The target in this talk was an aldehyde reductase from Cyclophyllidea, an order of tapeworms; the chain shown may be only one domain of it. Enzymes of this kind convert aldehydes to alcohols.

Target sequence: MLEFGGLPLKRKILLVDLEAAECLFFQTGFTHIGLANCTRQQLTHVLKYADKQPKYLQVEASVHFPNSSIMALSRTANIIPIASNVFGKFSGTLDPSAIMPIEEEAVKKIAEVHHKSEGQILVKHALQRGLCPLIQSNSRTRIIAYSEVDDFELTKEEMYILSTTLIKQR

The starting design was a minibinder of 64 residues, small enough that most of its surface features mattered to how it sat.

Starting binder: MIEELSEEMQLVLAFLKKPEPIVIIMDKADEELLKELKKKYKDAKIRVKKDGKAIIIIPKKEEE

Modelled complex:
Amino acid sequence: MLEFGGLPLKRKILLVDLEAAECLFFQTGFTHIGLANCTRQQLTHVLKYADKQPKYLQVEASVHFPNSSIMALSRTANIIPIASNVFGKFSGTLDPSAIMPIEEEAVKKIAEVHHKSEGQILVKHALQRGLCPLIQSNSRTRIIAYSEVDDFELTKEEMYILSTTLIKQR
Amino acid sequence: MIEELSEEMQLVLAFLKKPEPIVIIMDKADEELLKELKKKYKDAKIRVKKDGKAIIIIPKKEEE
Repeated sequence: MLEFGGLPLKRKILLVDLEAAECLFFQTGFTHIGLANCTRQQLTHVLKYADKQPKYLQVEASVHFPNSSIMALSRTANIIPIASNVFGKFSGTLDPSAIMPIEEEAVKKIAEVHHKSEGQILVKHALQRGLCPLIQSNSRTRIIAYSEVDDFELTKEEMYILSTTLIKQR
Repeated sequence: MIEELSEEMQLVLAFLKKPEPIVIIMDKADEELLKELKKKYKDAKIRVKKDGKAIIIIPKKEEE
């Protein structure tokens, strides 16, 4: 599973099997390494014992699973946070009644207020959290829409709602 | 075993001052998509991976 296959620059992805979870090392450009799918504990271990510090961290981050603890650690450690699964399509839950982030009433209401799509709201939310959203799409219409997110700002109240009130138990 | 960030890339990252790009992965970016993006969003910087499988969108107007 190559979570970074689409990132820019020359990349090599190195897989390292870590005991508690599959933590992936990858190389971007010529000198930097990144971590993918790591727990906070695994990141802490790497920061403590690794000779070369990681520059990138790619983990799931969505309104349903903000992953705030590991993202806060990444910021303290000066690691660039990359948010995968922003739309929740690859959730770790098997609950068939689960709704997608774009189906949340709060997301729909905020999208209506700003005259944007739910997808645009979720992308903007990740950007305003200071994350680099990593998105998969073959839809020309949606790709263009994701570029149209610099003409509005989510308010502090909207950011609070999106960041704290939609979290799902995992 | 891990190579250092190139001097050129180090300068680019320092100059960007925390841009948050959007990275979009696709099967293949075609010329029609690229024309639409450039036509509609003159201030956004769009970079395309050579194999056409990723587009990077920098939506802010700040310098690179």

Every structure and every outcome described here was computed; nothing was measured at the bench, so all effects are predictions.

The binder laid its first strand, residues 21 to 26, alongside a target strand. Binder V23 and I25 made backbone hydrogen bonds to the target's P133, I135 and S137, extending the sheet, while their side chains rested on L134. On the strand's other face, I22 reached the target's V123, L127 and P133, and I24 and M26 reached I143. Just past the strand, D27 hydrogen-bonded to N138. The binder's second helix then crossed a target helix: L33 covered R140, I143 and I144, L37 touched I144, and nearby D30 formed a salt bridge with R140. Y41 closed that end against S147 and E148. This design was the first reference, and each step was compared with the reference of its moment.

The first step made two changes, M26L and E36V. Together they were predicted to be strongly deleterious. In the reference, binder M26 touched the target's I143 and E36 lay against I144. With both replaced, the model no longer settled on a reliable placement, so new contacts could not be read, nor could the blame be divided. The reference stayed.

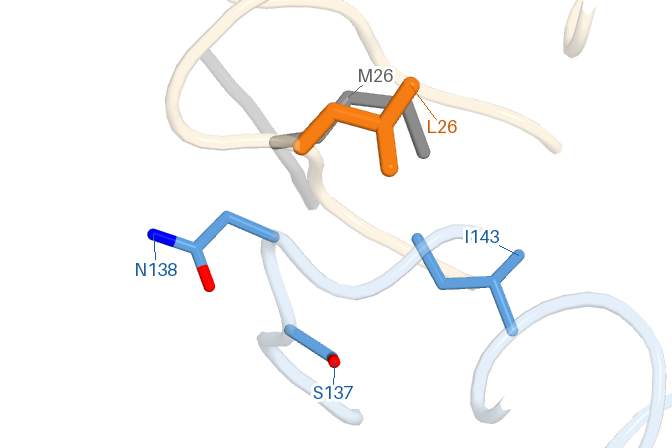
Close-up of M26L, with the old side chain in gray, the new one in orange, and target residues S137, N138 and I143 in blue. These views use one predicted model apiece and draw its polar contacts as dashes; a bond that most other predictions lack is treated as absent in the text.

The second step made one change, M26L. On its own, it was predicted to be strongly deleterious. Again the placement became unreliable, which removed any firm view of how L26 met I143. Both residues are hydrophobic, so greasiness alone does not account for the result; methionine's longer, more flexible chain may have suited the spot better. The reference was kept.

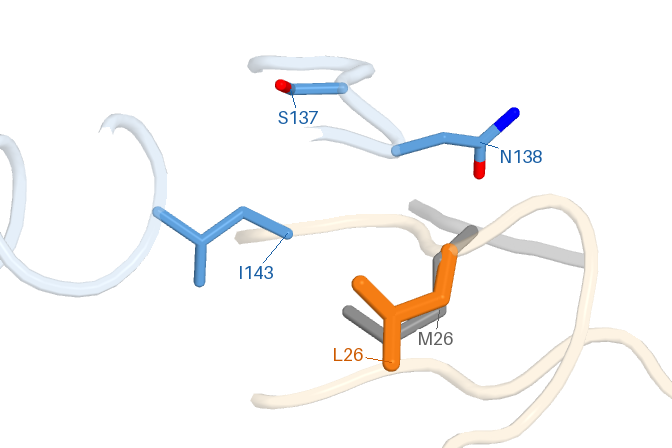
Close-up of M26L, showing target residues S137, N138 and I143.

The third step paired I24V with K40R. The pair was predicted to be neutral. V24 kept its contact with the target's I143 but gave up Y146, as a shorter side chain might. R40, where lysine had hardly made contact, now lay against I144 and formed a salt bridge with E148. The binder also shifted, and its I56 met the target's L24. Gains and losses may have offset each other, but the pair was not separated. Neither change was carried forward.

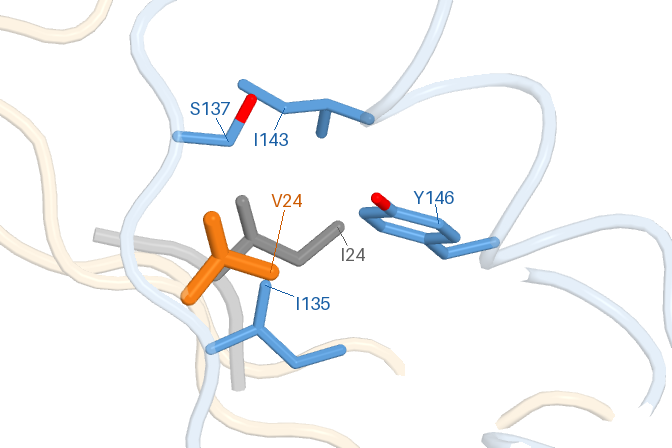
Close-up of I24V, showing target residues I135, S137, I143 and Y146.

The fourth step was K60M. This change was predicted to be strongly beneficial, and it became part of the reference. K60 had only grazed the target's D150; M60 instead lay against L127. A plausible reason is that an uncharged, flexible side chain suited this hydrophobic neighbor better than lysine did. The whole binder moved too: M9 reached Y56, L13 reached H32 and L16 reached I80, while E36 and L37 both left I144.

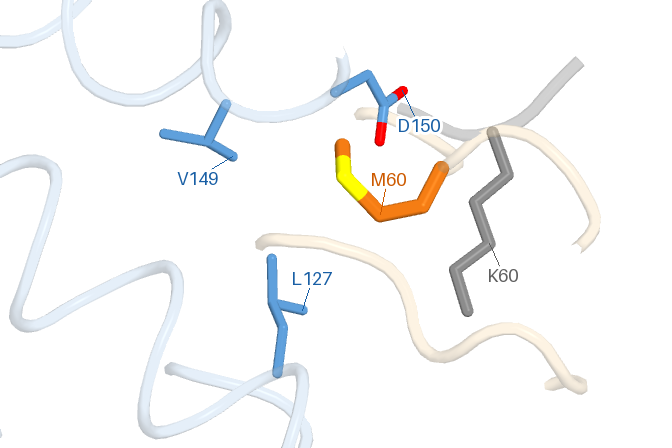
Close-up of K60M, showing target residues L127, V149 and D150.

The fifth step was Y41H. Here the prediction was beneficial, and H41 joined M60 in the reference. Both tyrosine and histidine used their side chains to hydrogen-bond to S147, including its backbone, and both rested on that residue. The local contacts therefore do not explain the gain. Elsewhere, L37 returned to I144 and added I143, while L16 let go of I82 and C132.

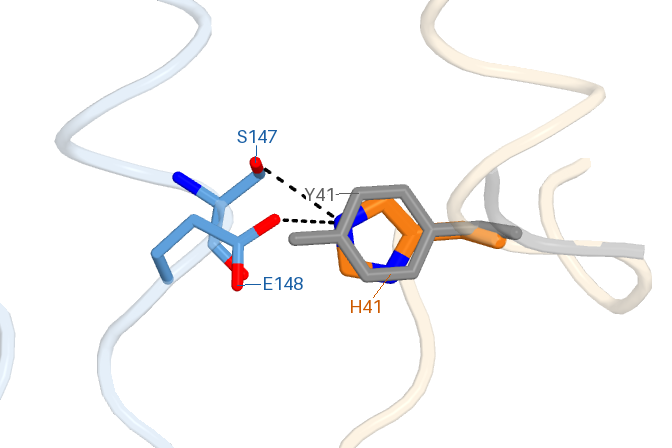
Close-up of Y41H, showing target residues S147 and E148.

The sixth step was I58L, and it was predicted to be deleterious. I58, on the binder's third strand, had touched the target's S147; L58 found no lasting partner. The two side chains are equally greasy and equal in size, so their different branching is the likelier issue. The binder shifted, with D27 losing its hydrogen bond to Q136, L37 leaving I143 and M60 leaving L127. New contacts by I24, E36 and K40 did not rescue it. I58 remained.

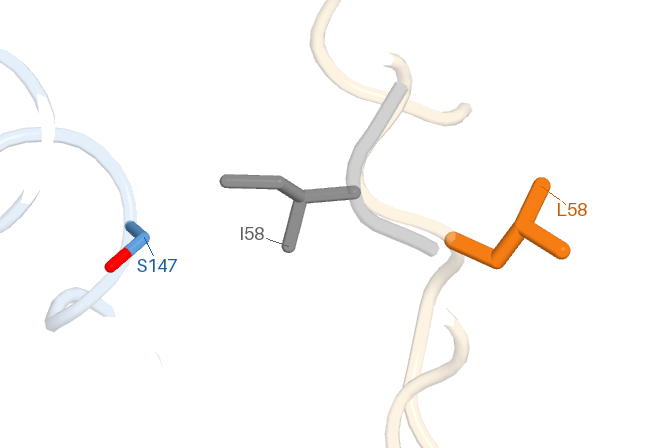
Close-up of I58L, showing target residue S147.

The seventh step was D27G. It was predicted to be strongly deleterious. D27 had used its side chain to hydrogen-bond to the target's Q136 and N138, and its backbone to hold N138 as well. Glycine has no side chain to make the first set, and the backbone bond disappeared too, leaving faint contact with S137 and N138. Loss of that polar anchor is the likely reason. The binder moved, and fresh contacts from L13, P19 and I22 did not make up for it. The reference kept D27.

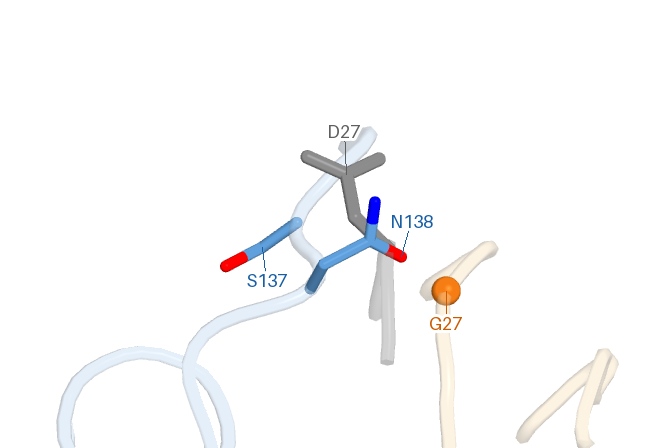
Close-up of D27G, with the old binder laid onto the new pose and target residues S137 and N138 shown.

The eighth step was L37T, a change predicted to be strongly deleterious. L37 sat on the second helix against the target's I143 and I144. T37 held neither, probably because it is smaller and more polar than leucine. The backbone hydrogen bond from binder K61 to D150 was also lost. Leucine stayed at 37.

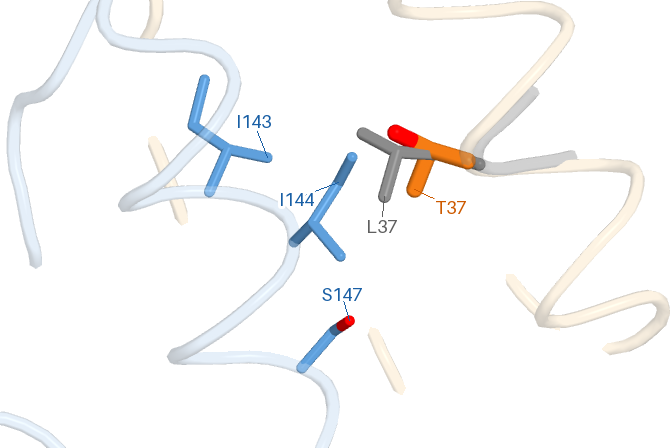
Close-up of L37T, showing target residues I143, I144 and S147.

The ninth step was E32F. The prediction was deleterious, even though the new residue made more contact than the old. E32 had barely met the target's R140, while F32 lay firmly against it. One likely cost was the loss of a negative charge close to the positive R140. The binder also shifted: D27 lost its bond to Q136, L16 left I80 and L37 left I143, against gains by I24 and E36. The reference retained E32.

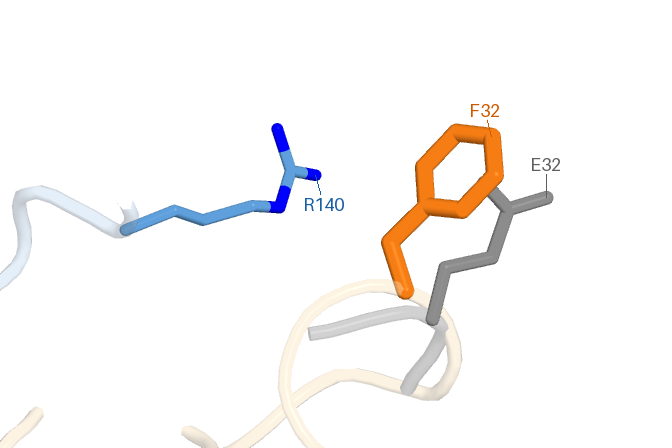
Close-up of E32F, showing target residue R140.

The tenth step was M60L, which was predicted to be deleterious. Both side chains touched the target's L127, so that contact does not tell them apart. What differed lay nearby: after a shift, K61 lost its backbone hydrogen bond and its packing against D150, and L37 lost I144. Leucine's stiffer, branched shape may have fitted less well here. M60 was kept.

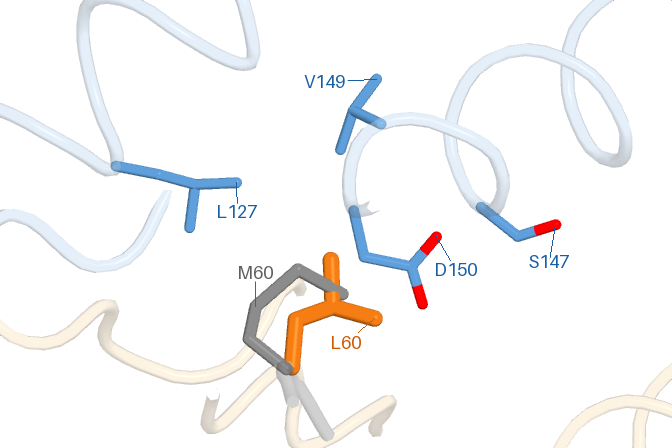
Close-up of M60L, showing target residues L127, S147, V149 and D150.

The eleventh step was L33V, and the model predicted a deleterious effect. L33 had spanned the target's R140, I143 and I144; V33 kept only R140. The shorter side chain probably could not cover both isoleucines. E36 and K40 picked up contacts with I144, but these did not restore the balance, and L33 stayed.

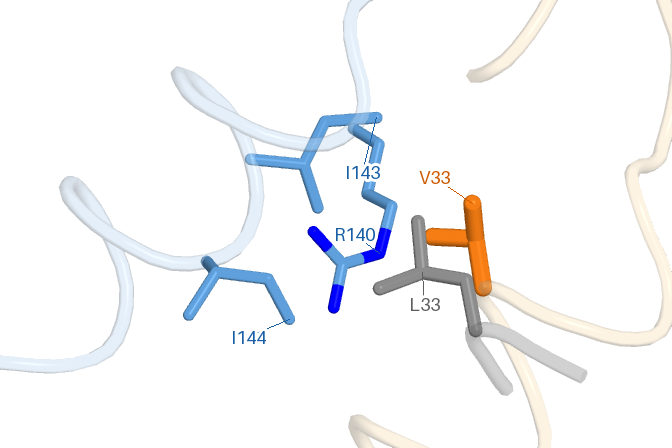
Close-up of L33V, showing target residues R140, I143 and I144.

The twelfth step was L37A. Like threonine at this position, alanine was predicted to be strongly deleterious. The reference leucine covered I143 and I144; with A37 the model gave no dependable placement, so there were no new contacts to trust. Alanine is hydrophobic but much smaller, which suggests that bulk mattered here as well as greasiness. The reference was unchanged.

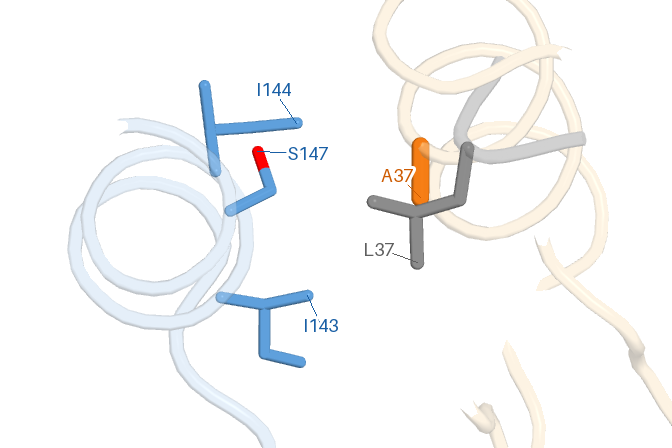
Close-up of L37A, showing target residues I143, I144 and S147.

The thirteenth step combined I2F and E32Y. The pair was predicted to be deleterious. Residue 2, near the start of the binder, had no lasting target contact before or after. Y32 lay against R140, as F32 had, and again the acidic side chain was gone, a possible cost. The binder shifted, losing D27's bond to Q136 and L37's contact with I143. The separate shares of the two changes remain unknown, and neither was kept.

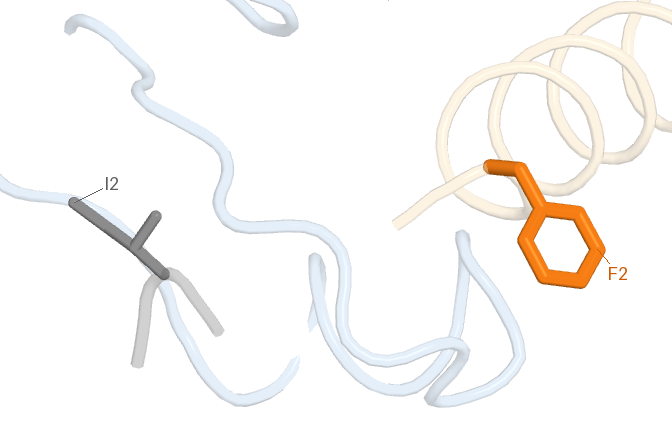
Close-up of I2F, with the old binder laid onto the new pose and no target residue near enough to be drawn.

The fourteenth step was I2S. It was predicted to be deleterious, although neither I2 nor S2 held the target. The losses appeared at a distance: D27 lost Q136, L37 lost I143, and H41 lost its side-chain hydrogen bond to the backbone of S147. Contacts gained by I24, E36 and K40 did not offset them. Nothing at position 2 itself explains the shift, and I2 stayed in the reference.

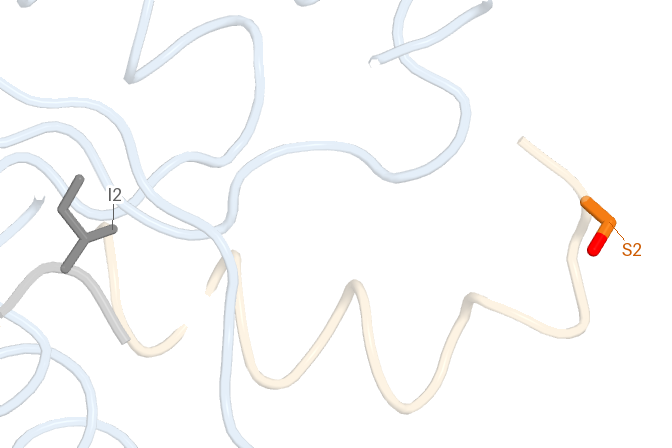
Close-up of I2S, with the old binder laid onto the new pose and no target residue near enough to be drawn.

The fifteenth step joined L13F to P59V. Together they were predicted to be deleterious. L13, on the first helix, had touched the target's H32 and K55; the larger F13 turned up against I80 instead. P59 had just brushed D150, and V59 made no steady contact. The shift also moved binder E63 away from the like-charged E153, which should have helped if anything. The contacts leave the result unexplained, and the reference kept both original residues.

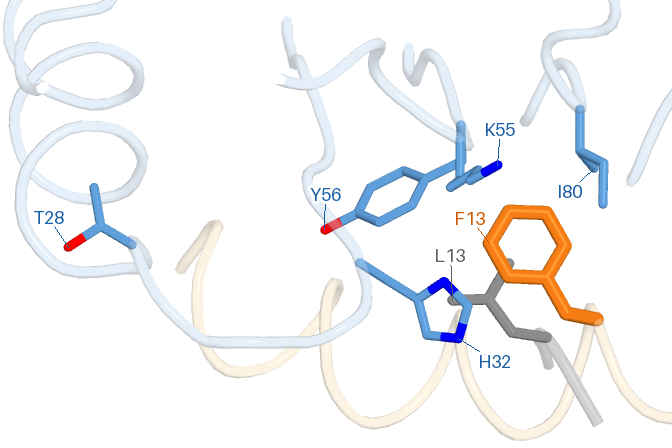
Close-up of L13F, showing target residues T28, H32, K55, Y56 and I80.

The sixteenth step was M9I, predicted to be neutral. M9 had rested on the target's Y56 and I82, whereas I9 only skimmed Y56. The shorter reach of isoleucine may explain the thinner contact, yet it carried no clear penalty, so this edge contact seemed to contribute little. M9 stayed.

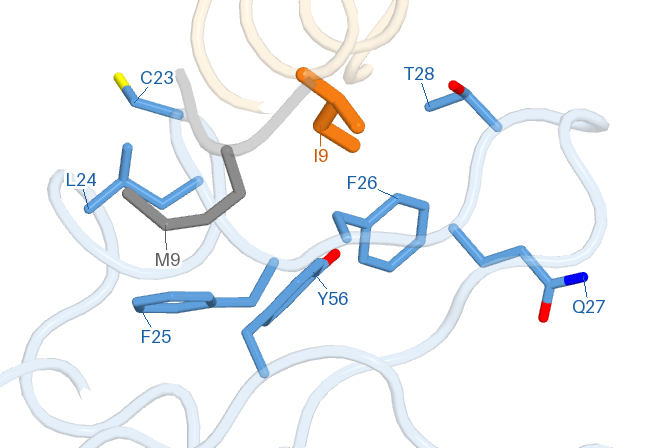
Close-up of M9I, showing target residues C23, L24, F25, F26, Q27, T28 and Y56.

The seventeenth step was M26L, now tried beside M60 and H41. It was predicted to be strongly deleterious in this setting too. This time the placement could be read, and L26 still touched I143, as M26 had. L16 and K40 even gained contacts. The listed contacts therefore do not explain the drop, though a subtler mismatch in side-chain shape remains possible. The reference held on to M26.

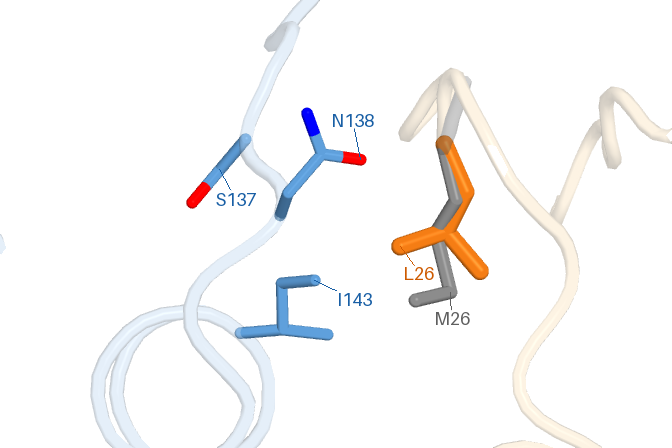
Close-up of M26L, showing target residues S137, N138 and I143.

The eighteenth step made V23A and D27K together. The prediction was strongly deleterious. A23 preserved the backbone pairing with P133 and I135 and still touched L134. K27 kept the backbone hydrogen bond to N138, but the side-chain bonds to Q136 and N138 were gone. Swapping a negative side chain for a positive one is a likely contributor, though V23A cannot be cleared. Neither change was adopted.

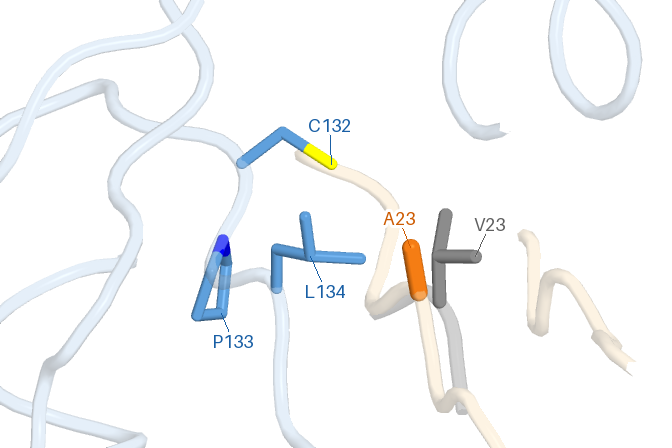
Close-up of V23A, showing target residues C132, P133 and L134.

The nineteenth step made E4N and P21T together. The pair was predicted to be beneficial, and both changes entered the reference. N4 came just within reach of the target's L9. T21 traded proline's contact with C132 for light touches on L127, L131, C132 and P133. The binder shifted so that L13 met F26 and T28, and L16 made a backbone hydrogen bond to Y56. Those gains may have outweighed the contacts lost by E20 and L37, but the credit cannot be split between the two changes.

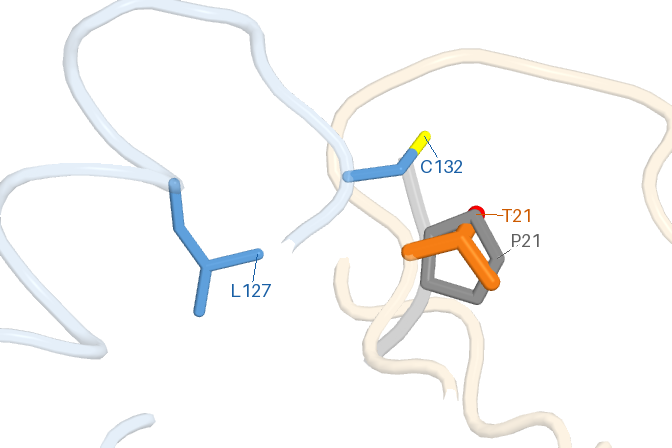
Close-up of P21T, showing target residues L127 and C132.

That reference was the overall best, and it was predicted to be far better than the starting design. It carried four changes: E4N, P21T, Y41H and K60M.

Final binder: MIENLSEEMQLVLAFLKKPETIVIIMDKADEELLKELKKKHKDAKIRVKKDGKAIIIIPMKEEE

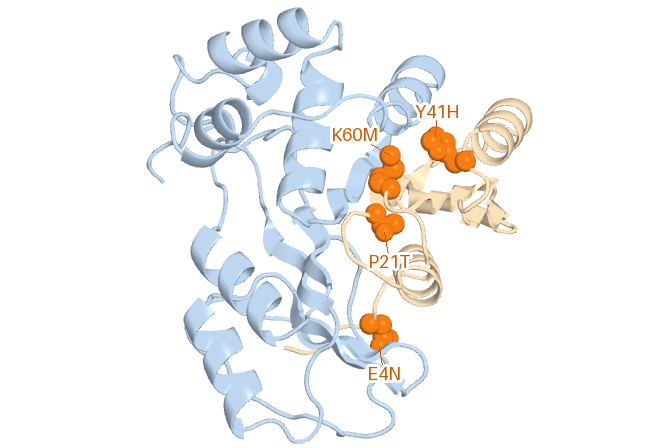
The whole final complex, with the target in pale blue, the binder in pale orange, and the side chains that differ from the start as orange spheres.

So what did this target want from a binder? The predictions favored a strand that pairs with target residues 133 to 137, with V23 and I25 carrying the backbone bonds. At its end they favored an acidic D27 facing Q136 and N138: glycine did badly, and so did lysine, though only alongside V23A. M26 belonged against I143, and leucine was a poor substitute each time, for reasons the contacts did not reveal.

On the second helix, the predictions favored full-length leucines at 33 and 37 over the I143 and I144 patch, and advised against trimming them or making 37 polar. Near R140, they favored acidic residues: D30 and E36 both formed salt bridges with it in the final model. Aromatic replacements at E32 scored no gain, although the tyrosine came with I2F.

Around the edge, H41 was preferred to tyrosine against S147, and I58 to leucine. M60 was preferred to both lysine and leucine near L127. Position 9 tolerated isoleucine, and I24V with K40R was tolerated as a pair. I2 was best left alone, even without a contact to justify it. N4 and T21 were favored together, and which of them mattered more is still open.